# Mutations in a minibinder against a sigma factor 54 core-binding domain

The target was the RNA polymerase sigma factor 54 core-binding domain-containing protein from Rhizobacter sp. Root404.

Target sequence: MHAHLRAQAERLPLPEAERTLVGTIIDALDDDGYFRQDLADVAARAGLDLERDYFELNTALRLVQSLQPAGVGARTLAESALLQMRRRVRGAAARRASPGSTRDPR

Starting binder sequence: SMEDLTPQEVRRLKGYLIQFFDEMGAEEELMKIAKAKSAKEFFEVVSSYGKKNGVEDEMREGLQELVEAIKEDHAAQ

Modelled complex:
């Protein structure tokens, strides 16, 4: 799981500071890909302050949640289901809404 | 299903649906969920959105999986 996520993150065009935060979030995932740690604790271990750095840390978490498989980086089963639902609905809606497209699913 | 949800599970479902419709930019549906008082009303909003946007199957399947996950999270505690 972690090596697969790191490989995906390396392909993202990220500034080095954001890449470091994404790596920090990936390293905090459990073996099933869930983010079970407190974001404040993760920040503190990385020498960061959650109050000061919240936007960057939350952005990094959401970037991890955008990786494959769908639902990775979720904090609960319900959040994982929500991430998967959003991706499927957006994919279907984009297929329907694309002018001049073959309307194939993405 | 709907009749199986505890009050806590209903509150969690409401919160997840508010987040979903906010992220989809569906302001009308977001407001309907925020005002709704029962899971039945939530399911009606979800069904109507799916029909209106041609994503009925994705919405139905997604909602079923979300409800099951909420119940599973609750049972684990």

All structures and binding effects described here were predicted by computer, not measured in a laboratory.

## Y16F and G62W

This mutant, altered in the binder's first and fourth helices, was predicted to diminish binding relative to the starting design. F16 still lay against target A78 and L82, but lacked the hydroxyl through which tyrosine had hydrogen-bonded to T76. Where G62 had only grazed target M85 and R88, tryptophan reached A81, L82 and M85 and hydrogen-bonded to the A81 backbone. Neighboring contacts shifted, with binder F20 losing target V89, so the bulky indole may have disturbed the fit.

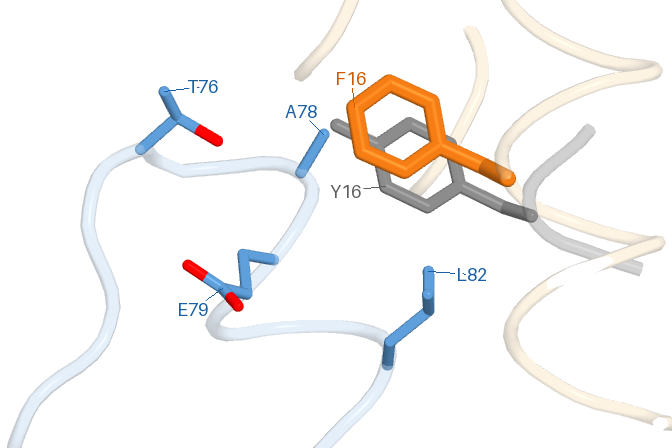
Y16F is shown with target T76, A78, E79 and L82, with the old side chain gray, the new one orange and target residues blue. Here and below, any dashes link polar atoms that lie close in one sampled model; only those that persist from model to model count as bonds in the text.

## D73Q

Replacing D73 in the fourth helix with glutamine was predicted to diminish binding. The aspartate had rested against target L77 and hydrogen-bonded to the backbone of L77 and A78. Glutamine kept the A78 bond but traded L77 for contact and a hydrogen bond with T76. A short carboxylate probably suited this site better, as aspartate often caps the exposed backbone NH groups at the start of a helix.

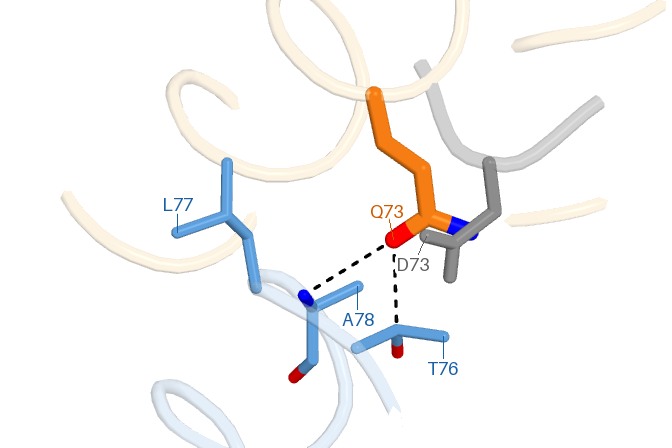
D73Q is shown beside target T76, L77 and A78.

## E3F and R12D

Together, these mutations were predicted to boost binding, and the mutant became the best design so far. Neither position 3, in a loop, nor position 12, in the first helix, made lasting contact with the target before or after. The contacts therefore did not explain the gain, and neither mutation could be credited alone.

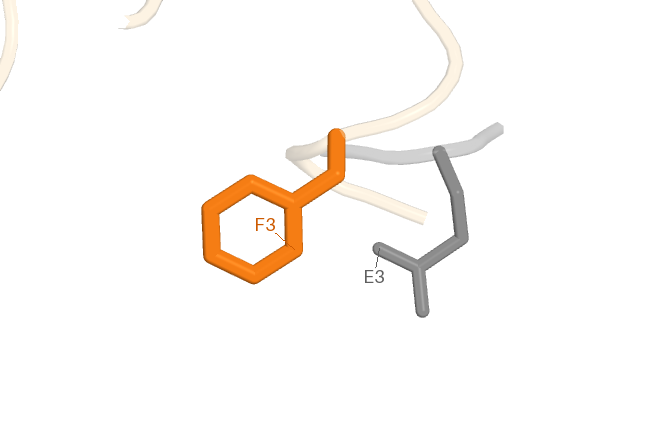
E3F is shown with no target residue close enough to be drawn.

## E65D and D73A

Shortening these fourth-helix side chains was predicted to diminish binding compared with the best design so far. D65 preserved the salt bridge to target R88. Alanine at 73, however, lost the hold on target L77 and A78, and binder Y16 lost its hydrogen bond to T76. The missing carboxylate seemed the likelier cause, although E65D was not tested separately.

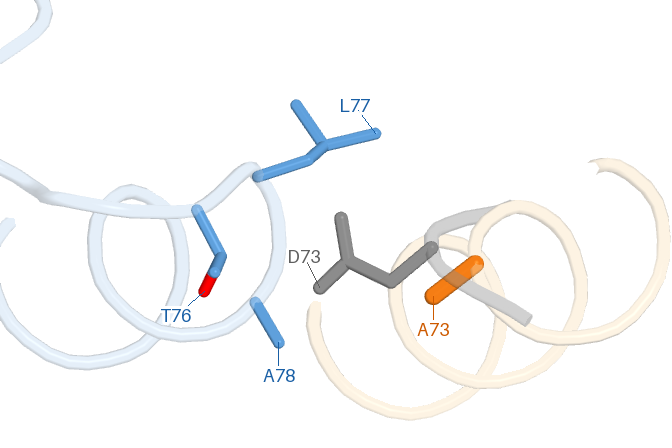
D73A is shown beside target T76, L77 and A78.

## N53M

This third-helix mutation was predicted to leave binding about the same and was not kept. N53 had formed a backbone hydrogen bond with target R96, whereas methionine only brushed that arginine. This peripheral bond apparently contributed little.

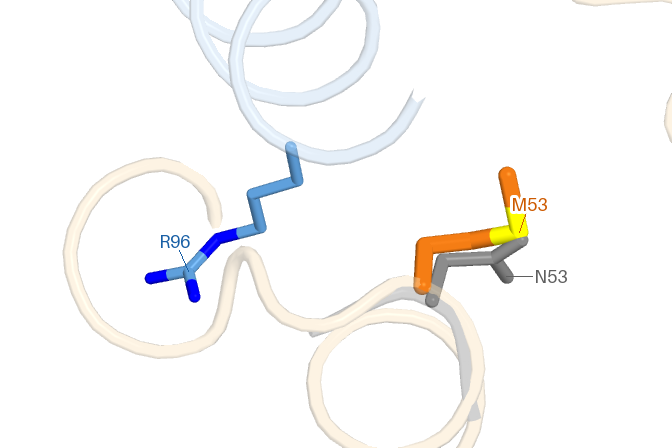
N53M is shown beside target R96.

## E23M and D73G

The prediction for this pair, in the first and fourth helices, was diminished binding. M23 gave up the salt bridge to target R86, but still lay against it, reached L82 and kept the backbone hydrogen bond to R90. G73 lost the contacts with target L77 and A78, while binder Y16 and L66 both slipped off L82. Glycine offers no carboxylate and tends to loosen helices, which may have accounted for the decline.

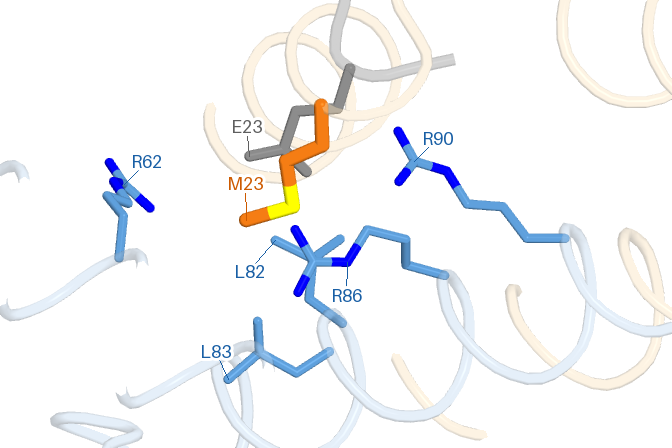
E23M is shown among target R62, L82, L83, R86 and R90.

## Y16E and I70F

These mutations in the first and fourth helices were predicted to diminish binding sharply. Y16 had covered target A78, E79 and L82 and hydrogen-bonded to T76; glutamate retained only L82. F70 settled against target A78, which isoleucine had scarcely reached. A negative charge beside a nonpolar patch and the acidic E79 was plausibly costly, though the larger ring at 70 could also have contributed.

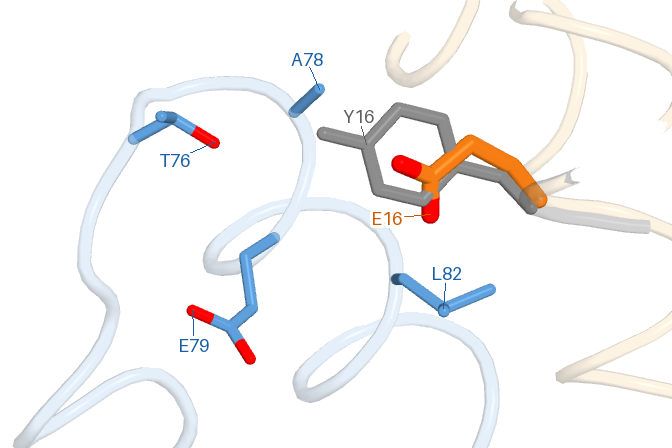
Y16E is shown with target T76, A78, E79 and L82.

## Y16L and Q19Y

This first-helix pair was predicted to boost binding and joined E3F and R12D in the best design so far. L16 lost the hydrogen bond to target T76 but still covered A78, E79 and L82. Q19 had touched only L82, whereas tyrosine spread across target R62, E79, L82 and L83 and hydrogen-bonded to Q65. Binder D22 also gained a salt bridge to R62. A broad ring with a polar tip seemed well matched to this mixed surface, although the mutations' shares were not separated.

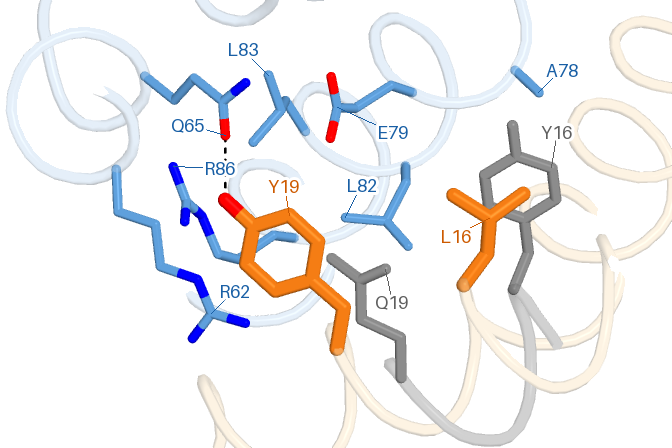
Y16L and Q19Y are shown among target R62, Q65, A78, E79, L82, L83 and R86.

## Y19S

Serine in place of the new tyrosine was predicted to diminish binding. It lost target R62, Q65, E79 and L83 and only skimmed L82. Binder L16 also parted from E79, and the salt bridge from D22 to R62 disappeared. A hydroxyl alone was apparently insufficient without the ring's reach and surface.

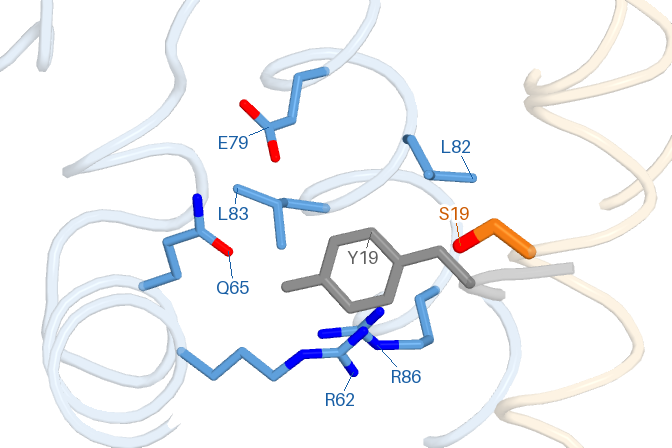
Y19S is shown among target R62, Q65, E79, L82, L83 and R86.

## G62V and I70M

Binding was predicted to be greatly diminished by this fourth-helix pair. V62 pressed against target M85, which glycine had only grazed, while M70 remained as marginal to A78 as isoleucine had been. Binder E61 gained a salt bridge to target R88, but L16 lost E79, F20 lost M85 and E58 lost V89. As with tryptophan, a side chain at 62 may have displaced useful neighbors, though neither replacement was tested alone.

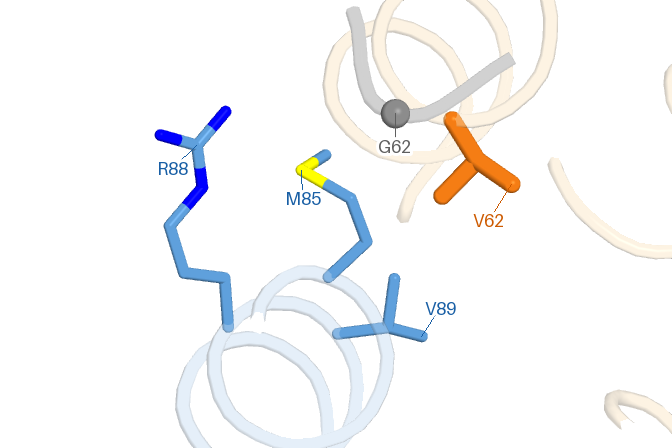
G62V is shown beside target M85, R88 and V89.

## L66F and E72Q

This mutant, also altered in the fourth helix, was predicted to diminish binding markedly. L66 had nestled against target A78, A81 and L82; phenylalanine exchanged A78 for M85. Binder F20 lost L82, L16 lost E79, and Y19 hydrogen-bonded to R62 instead of Q65. Since Q72 touched target L77 just as glutamate had, crowding by the ring at 66 was the more plausible explanation.

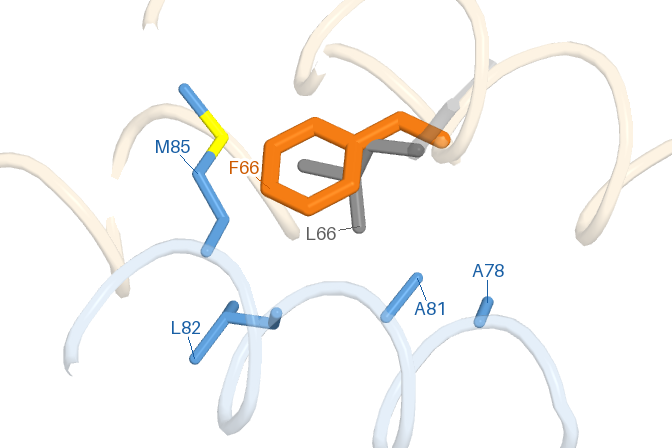
L66F is shown with target A78, A81, L82 and M85.

## L16V and Y19Q

Making these first-helix mutations together was predicted to diminish binding. Valine no longer reached target A78 or E79, and glutamine gave up R62, Q65, E79 and L83, leaving both residues on L82 alone. Binder D22 and E23 lost their salt bridges to R62, and A69 lost A78. The smaller side chains probably left too much of the patch uncovered.

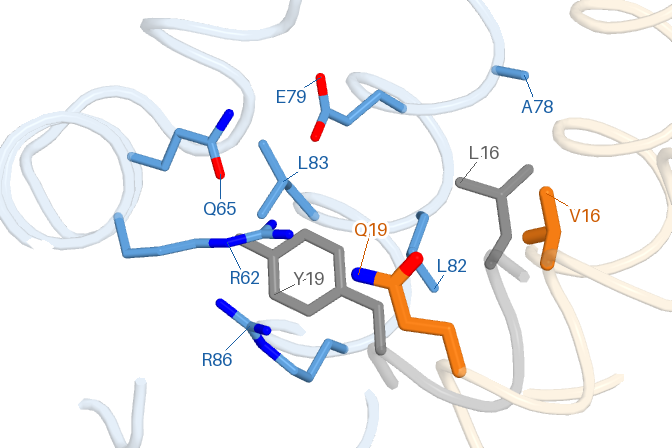
L16V and Y19Q are shown among target R62, Q65, A78, E79, L82, L83 and R86.

## L17F and L66P

Diminished binding was predicted for this pair in the first and fourth helices. F17 lay against target L82 and M85, where leucine had only brushed L82. Proline at 66 kept target A81 but lost A78 and L82, and binder D73 lost its bond to the L77 backbone. Proline cannot donate a helical hydrogen bond, so it may have distorted the fourth helix enough to outweigh any benefit from F17.

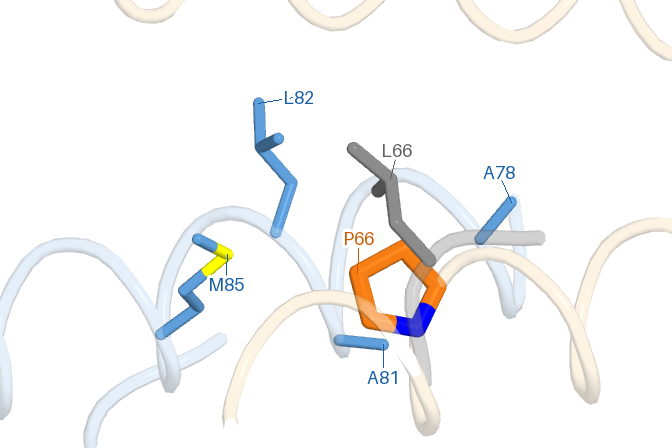
L66P is shown with target A78, A81, L82 and M85.

## E23S

This first-helix mutation was predicted to boost binding and was carried into the best design so far. Glutamate had formed salt bridges with target R62 and R86; serine kept only the backbone hydrogen bond to R90. The contacts did not explain the gain. Exposed salt bridges can yield little once the costs of shedding water and immobilizing long side chains are paid, which may have applied here.

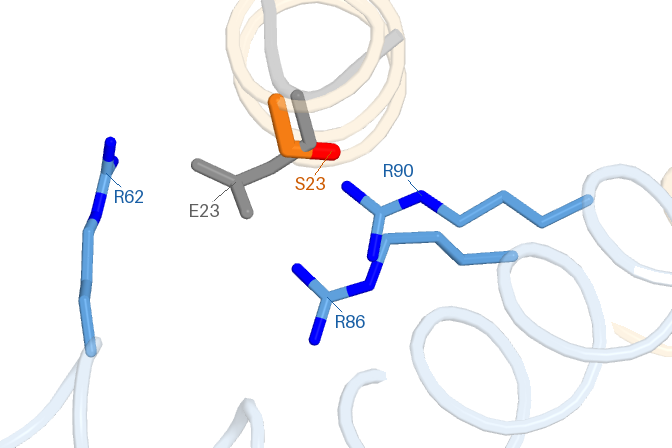
E23S is shown beside target R62, R86 and R90.

## E72F

Phenylalanine at this fourth-helix position was predicted to leave binding essentially unchanged and was not retained. It rested against target L77, as glutamate had. A more hydrophobic partner for that leucine apparently offered no advantage at the edge of the interface.

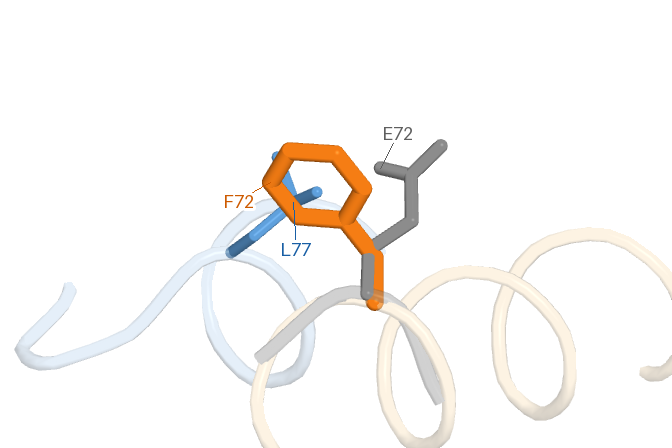
E72F is shown beside target L77.

## Y49V and D73W

These mutations in the third and fourth helices were predicted to diminish binding severely. V49 lost tyrosine's faint contact with target V89. W73 no longer engaged the target, abandoning T76, L77 and the backbone bonds to L77 and A78. Binder L66 also lost A78, F20 lost V89, and D22 lost its salt bridge to R62. Removal of the aspartate was again the likely problem, although Y49V may have added to it.

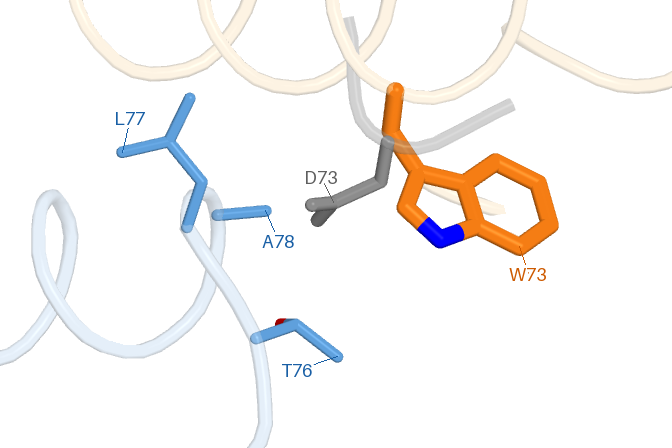
D73W is shown beside target T76, L77 and A78.

## The final design

The best design overall carried E3F, R12D, Y16L, Q19Y and E23S. It was predicted to bind far better than the starting design, and its interface was modelled with confidence.

Final binder sequence: SMFDLTPQEVRDLKGLLIYFFDSMGAEEELMKIAKAKSAKEFFEVVSSYGKKNGVEDEMREGLQELVEAIKEDHAAQ

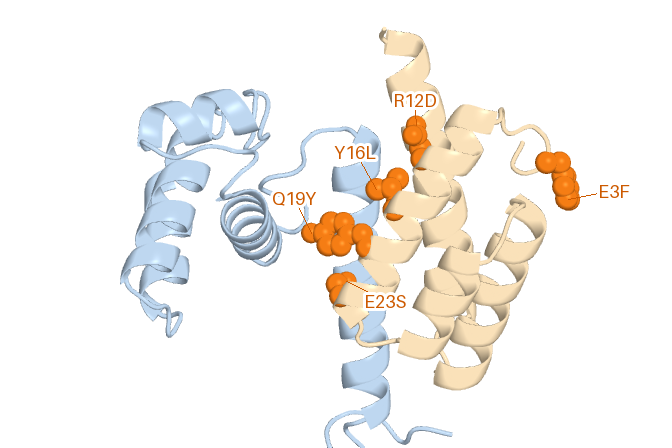
The final complex is shown with the target pale blue, the binder pale orange and side chains that differ from the start as orange spheres.

## What the target asked of a binder

The predictions favored nonpolar coverage of the target helix bearing A78, L82, M85 and V89, supplied by binder L16, F20, V55, M59, L66 and A69. At binder position 19 they favored tyrosine, which lay against target R62 and L82 and hydrogen-bonded to Q65. At 73 they favored aspartate, which bonded to the target backbone at L77 and A78; every mutant lacking it fared worse.

Acidic binder residues D22, E58 and E65 paired with target R62, R96 and R88, respectively. More salt bridges were not always favored, however, since serine outperformed glutamate at 23. Binder positions 53 and 72 tolerated the single replacements tried, and the favored F3 and D12 lay outside the interface.

The predictions argued against shrinking Y19 or replacing D73. Less certainly, because these mutations came in pairs, they also disfavored an acid or valine at 16, valine or tryptophan in place of G62, phenylalanine or methionine at 70, and phenylalanine or proline at 66.